# Designing a minibinder against an Aha1-like domain

The surface in question is a β-strand near the target's N terminus, together with a neighbouring helix and nearby loops. The target is an Activator of Hsp90 ATPase homologue 1/2-like C-terminal domain-containing protein, and the 77-residue minibinder lays its second strand alongside the target's. All structures and binding effects here come from prediction, not measurement.

Target sequence: MGHNIYFDLYINASKQQVFDAFCLPEHLNSWWTLKSSGQPELGATYNLNFTDTYNWFAKVSDIKPNEHFYLKMVNSDNDWMSTTFGITLEEDNNRTLVKFSHINWLENNHHYRFSAFCWSQLLQGLKNYIEKDIIIPFEKRN

Starting binder: MILYIEVSEEDFDEKTELLKKFAKEYVKKHGIDISSYSFLSGDSDDEDIEILMIILDDEEVEENEDEFYEELEEYLK

Co-folded model of the target and the binder:
Amino acid sequence: MGHNIYFDLYINASKQQVFDAFCLPEHLNSWWTLKSSGQPELGATYNLNFTDTYNWFAKVSDIKPNEHFYLKMVNSDNDWMSTTFGITLEEDNNRTLVKFSHINWLENNHHYRFSAFCWSQLLQGLKNYIEKDIIIPFEKRN
Amino acid sequence: MILYIEVSEEDFDEKTELLKKFAKEYVKKHGIDISSYSFLSGDSDDEDIEILMIILDDEEVEENEDEFYEELEEYLK
């Protein structure tokens, strides 16, 4: 039985702005990763880079531009290897409801619980990046 | 303010939708910007227990937590 993390938040921006900020590497590198690469196309591979020697790889498993985007892990820490994460976006007046999920964890271990907390902080960072152009230095990101 | 609730695995889907609905109605009723609201859910370290969290980043809510809990309790009846 899989374990899941769900996080809903509102971002005062369009679905396109949120979608681009979540999936385009130049934006990913502003709120989460260090030097990631990839393209938002079904089956494309992302390199989620955190150091010169620490990289994760994921494939785009489901995508509809400005609506949803999901990455299934291909190479990562062992407890992420079974998982898929991403967003589904809904318009709410002049803002976007972001429905984040990170699903199919095999165990609700310490890293699972820690990751849930980290996602809440990282996604708040995404919100601040989009709304206020605030870029937290990589070494201060979770 | 963070409301933390533990629910059974069996009740998870129903309680999740109920609490999300309550939170959205609460912010509208009290003139709170919906952008202050977020919702986290996942598993606890206890088997068969799920965690639900309503997060309201608003000073007035924090200063009036008793009112929030009273309205929640009434809503869940």

Each design makes substitutions in the parent sequence, the best binder so far, and is compared with it.

## 1. D45E

Q: Up, down or flat: what is the predicted effect of D45E on binding?

A: Up. In this binder loop, aspartate rests against target R113. Glutamate keeps that contact and adds a salt bridge, probably because its extra methylene brings the charge within reach. This becomes the parent sequence.

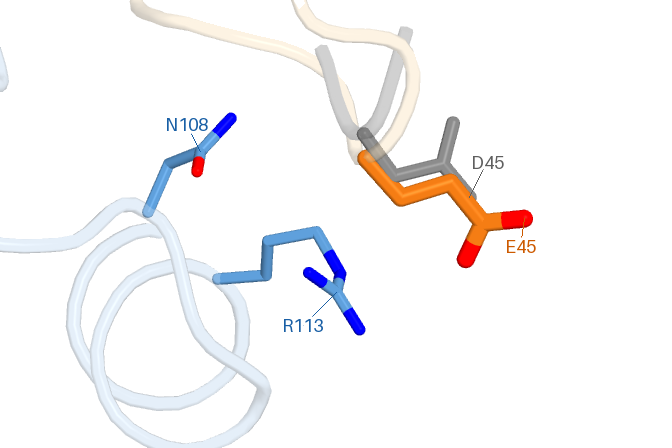
D45E near target N108 and R113, with the old side chain gray, the new one orange and target residues blue. In every panel, a dashed line is a polar contact in that particular model; only those that persist from model to model count as bonds in the text.

## 2. I34W+Y37A

Q: Is I34W+Y37A predicted to make the binder stickier?

A: No, far less sticky. The parent's loop residue I34 touches target Y10 and R95, and its strand residue Y37 also leans on Y10. The variant cannot be placed reliably on the target. Crowding by tryptophan, lost aromatic contact or both could be responsible.

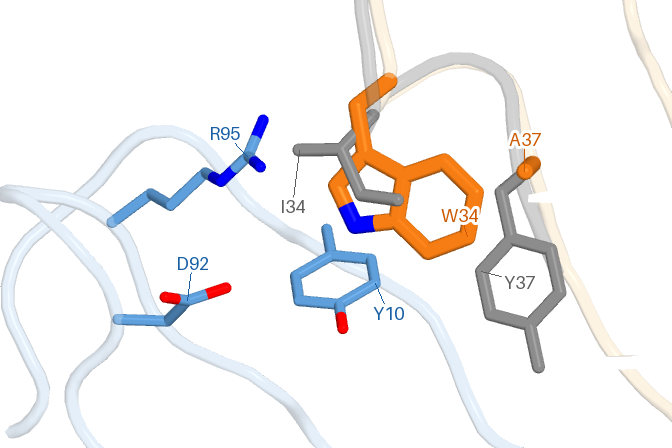
I34W+Y37A with target Y10, D92 and R95.

## 3. K24M

Q: What happens to binding in the K24M variant?

A: It likely goes down. Lysine and methionine alike only graze target Y10 from the binder's first helix, so the contacts do not explain the loss.

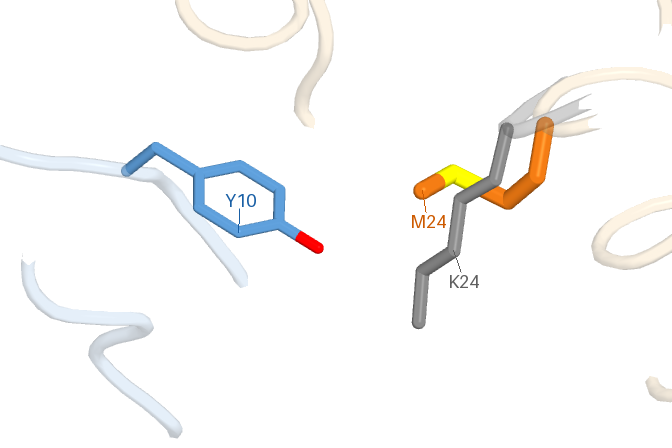
K24M beside target Y10.

## 4. E45Y

Q: How would E45Y change the binder's engagement with the target?

A: It is predicted to weaken engagement. Tyrosine still lies against target R113 and gains a backbone hydrogen bond with N108, but it cannot form a salt bridge. An acid seems the better partner for this arginine.

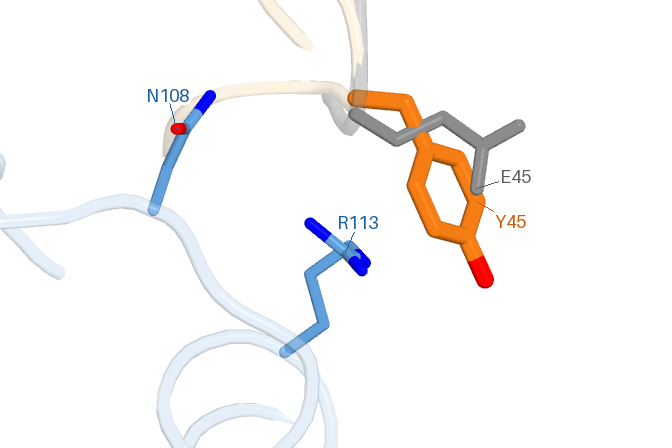
E45Y with target N108 and R113.

## 5. D33S

Q: Does modelled binding go up, down or stay flat with D33S?

A: Down, sharply. The binder's loop aspartate forms a salt bridge with target R95, and with neutral serine no trustworthy bound arrangement emerges. The lost charge may matter, though aspartate could also help shape the loop.

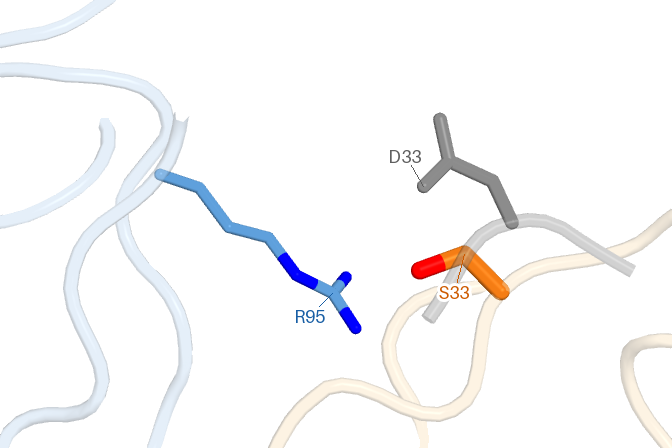
D33S near target R95.

## 6. G42Y

Q: Should we expect G42Y to make the binder stickier?

A: Yes, much stickier in the prediction. Glycine, in the binder's pairing strand, hardly reaches target N4 and Y112. Tyrosine settles against Y112, R113 and A116 on the target helix, while binder F39 gains contact with target D8. The ring plausibly fills empty space, and glycine is also a poor strand former. G42Y joins the parent sequence.

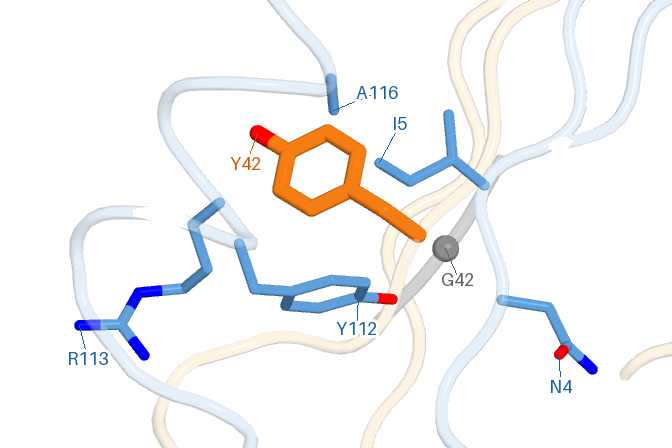
G42Y among target N4, I5, Y112, R113 and A116.

## 7. E45D

Q: What happens to binding with E45D?

A: It likely stays put. Returning to aspartate removes the salt bridge with target R113 but preserves contact. With binder Y42 now also touching that arginine, the acid's length may matter less. The parent keeps E45.

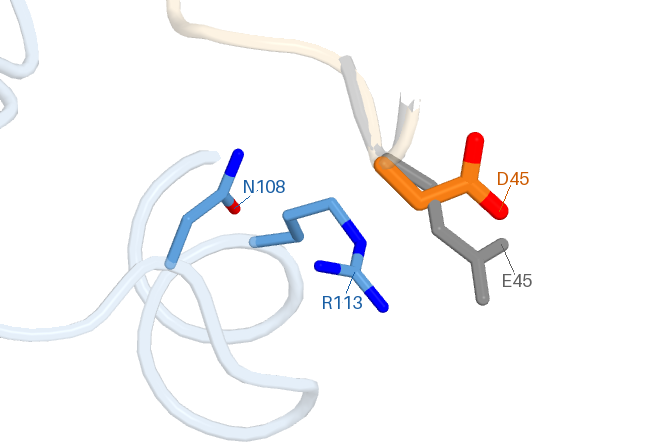
E45D with target N108 and R113.

## 8. D43K

Q: How would D43K alter engagement?

A: It is expected to leave engagement about unchanged. At this end of the binder's strand, lysine loses aspartate's hydrogen bond and contact with target H3, but still touches Y112 and keeps the backbone hydrogen bond to it. Binder E47 picks up target H3 and N108, perhaps compensating. The parent keeps D43.

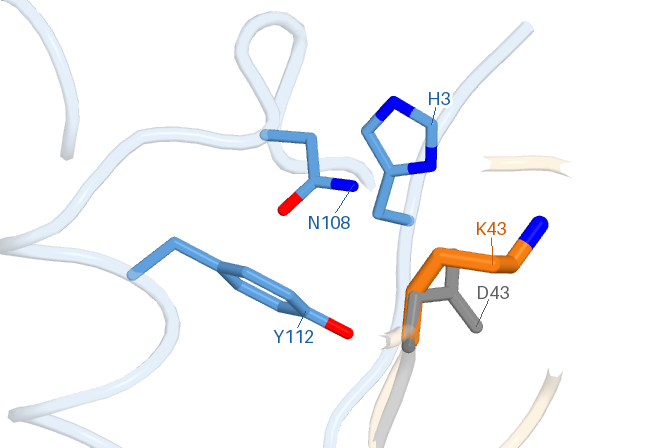
D43K with target H3, N108 and Y112.

## 9. Y37S

Q: Up, down or flat: where does Y37S take predicted binding?

A: Flat. Serine only brushes target L9 and Y10, giving up the ring's contact with Y10, and binder D33 loses its salt bridge to target R95. Neither interaction looks indispensable here, so that bridge alone may not explain design 5. The parent keeps Y37.

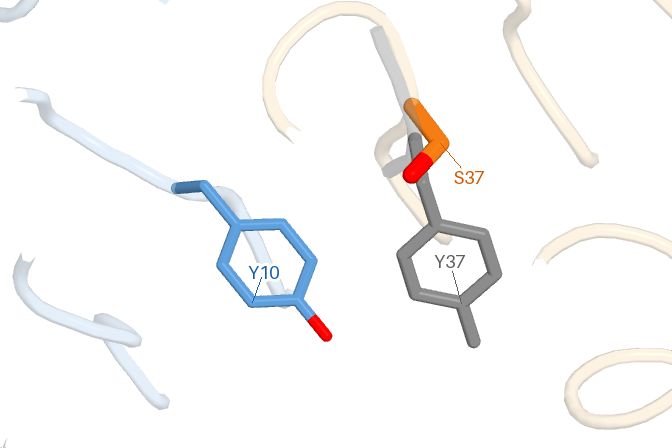
Y37S beside target Y10.

## 10. V27A+D43E

Q: Does V27A+D43E make the modelled binder stickier?

A: No, less sticky. Glutamate reproduces aspartate's interactions with target H3 and Y112, and position 27, in the binder's first helix, has no lasting target contact either way. Binder S35 gains a backbone hydrogen bond with target K127, while Y37 leaves target Y10. Alanine might loosen the binder's own fold, but the substitutions cannot be separated.

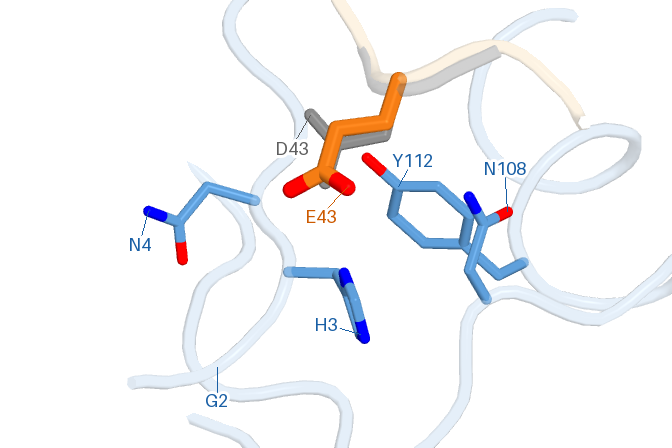
D43E with target G2, H3, N4, N108 and Y112.

## 11. D43E+E62D

Q: What happens to binding in the D43E+E62D variant?

A: It likely goes up. E43 again preserves the interactions with target H3 and Y112, and position 62, in the binder's second helix, makes no persistent target contact. Binder S35 gains the backbone hydrogen bond with target K127, and E47 meets target N108.

Meanwhile, binder F39 loses side-chain contact with target D8, Y42 slips off target Y112, and E45 loses its salt bridge. This exchange does not clearly explain the gain, and neither substitution earns the credit alone. Both enter the parent sequence.

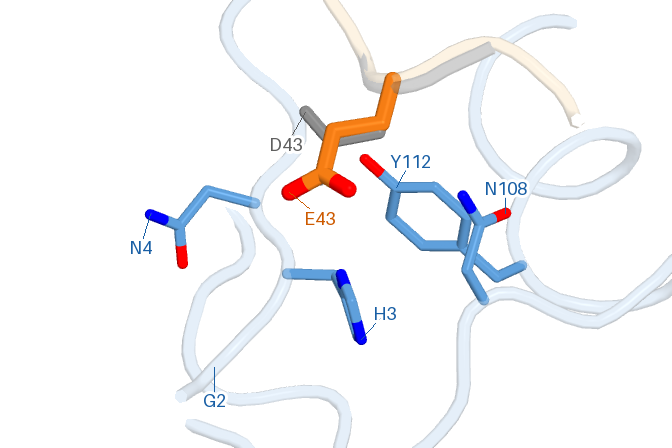
D43E with target G2, H3, N4, N108 and Y112.

## 12. S38A

Q: How would S38A affect engagement?

A: It is predicted to weaken engagement. From the binder's strand, serine touches target F7 and L9. Alanine reaches only F7, although binder Y42 regains target Y112. The hydroxyl appears to help this small residue fit.

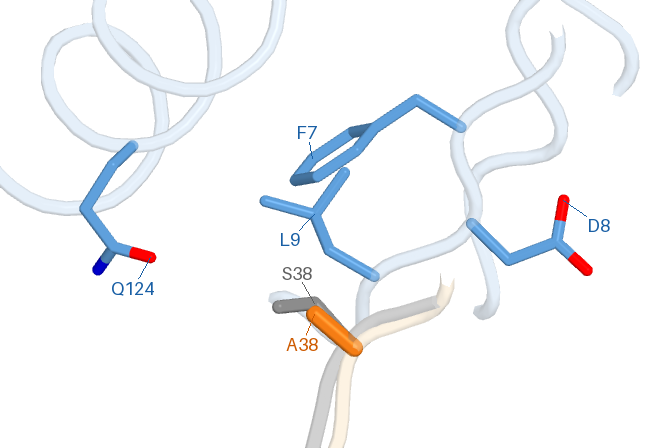
S38A with target F7, D8, L9 and Q124.

## 13. S41M

Q: Is computed binding up, down or flat for S41M?

A: Down. The binder's main chain hydrogen-bonds to that of target Y6 in both versions, and methionine adds side-chain contact with Y6. The contacts leave the loss unexplained, though restraining a long, flexible side chain may cost more than it returns.

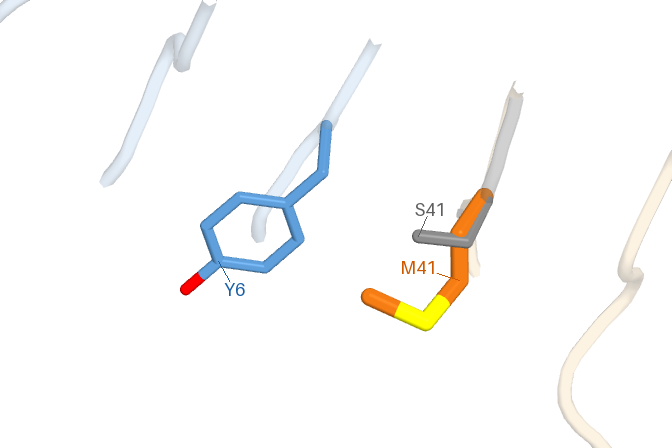
S41M beside target Y6.

## 14. L40V+Y42V

Q: Is L40V+Y42V expected to give a stickier binder?

A: No, far less sticky. In the parent's strand, L40 spans target F7 and A116, and Y42 touches I5, R113 and A116. V40 retains only F7, while V42 meets Y112 and A116. Binder S38 also loses target F7, and S35 loses target K127.

Gains elsewhere, including E45's salt bridge and a hydrogen bond from binder E43 to target N108, do not compensate. Valines suit strands, but together these are probably too short to fill the space between the target's strand and helix.

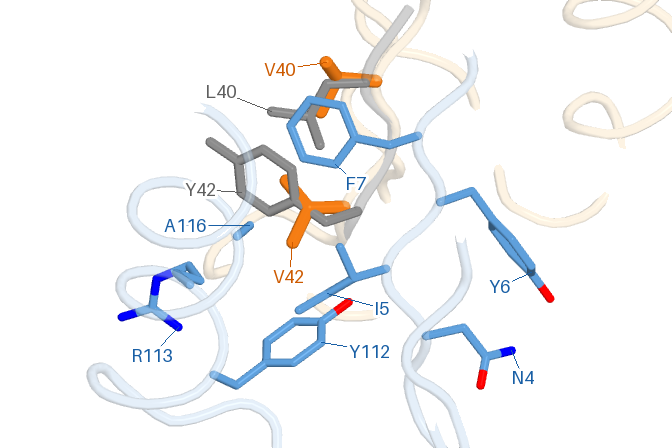
L40V+Y42V with target N4, I5, Y6, F7, Y112, R113 and A116.

## 15. K24L+Y37E

Q: What happens to binding with K24L+Y37E?

A: It likely goes down. Leucine makes real contact with target Y10 where lysine only skims it, while glutamate gives up tyrosine's hold on Y10. Among other shifts, binder S35 hydrogen-bonds to target N12 and E47 leaves target N108. Losing K24 also hurts in design 3, but here either substitution could be responsible.

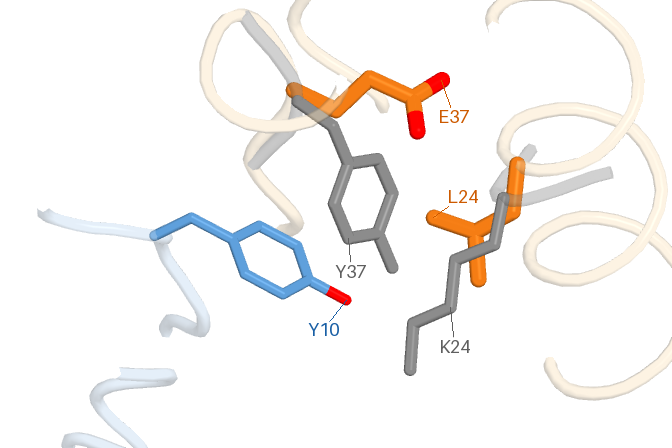
K24L+Y37E around target Y10.

## 16. I34F

Q: How would I34F change engagement?

A: It is expected to weaken engagement. Phenylalanine touches target Y10 and R95 just as isoleucine does, and neighbouring binder S35 adds contact with target Y10 and hydrogen bonds to N12 and K127. The contacts offer no clear cause, but the larger ring may strain the loop.

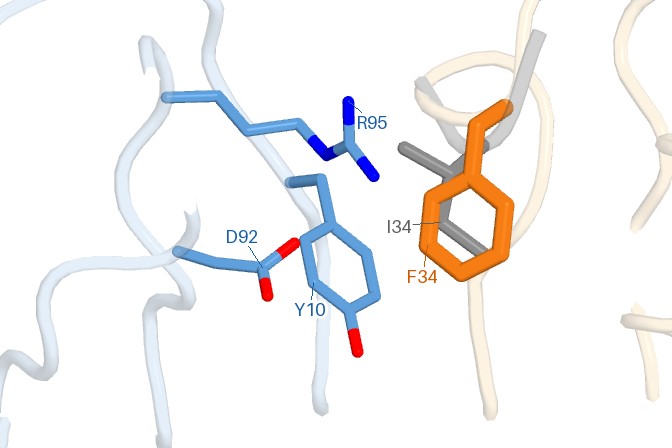
I34F with target Y10, D92 and R95.

## What this target wants

Design 11 is the best overall, carrying G42Y+D43E+D45E+E62D. It is predicted to bind far better than the starting binder, with a confidently modelled interface.

Final binder: MILYIEVSEEDFDEKTELLKKFAKEYVKKHGIDISSYSFLSYESEDEDIEILMIILDDEEVDENEDEFYEELEEYLK

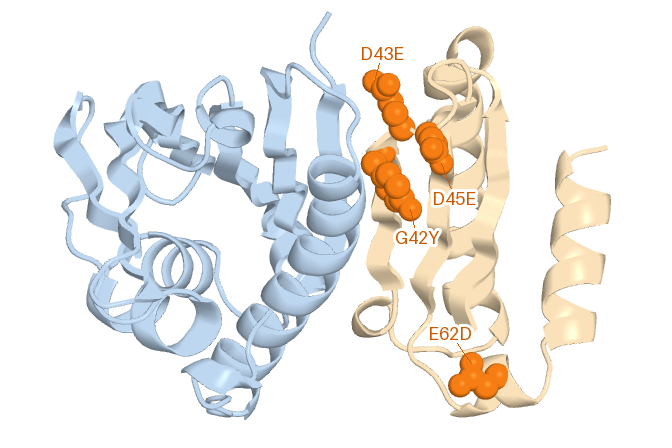
The final complex, with the target pale blue, the binder pale orange and side chains that differ from the start as orange spheres.

The predictions favor a paired strand, with binder F39 and S41 making main-chain hydrogen bonds to target D8 and Y6. From that strand, they favor side chains large enough to reach the target helix: leucine at 40, against F7 and A116, and especially tyrosine at 42, against I5, R113 and A116. Serine is preferred to alanine at 38 and to methionine at 41.

At one end, they favor an acid at binder position 45 near target R113, although the final design lacks that salt bridge. Position 43 tolerates a charge reversal and keeps its backbone hydrogen bond to target Y112 in every variant tried. At the other end, they favor retaining binder I34 against target Y10 and R95, along with D33 and K24, while position 37 accepts serine. Binder K20 pairs with target D8 but is never varied.

The predictions argue against shrinking 40 and 42 together, placing an aromatic ring at 34 or 45, replacing D33 with serine, and assuming that an added contact means tighter binding.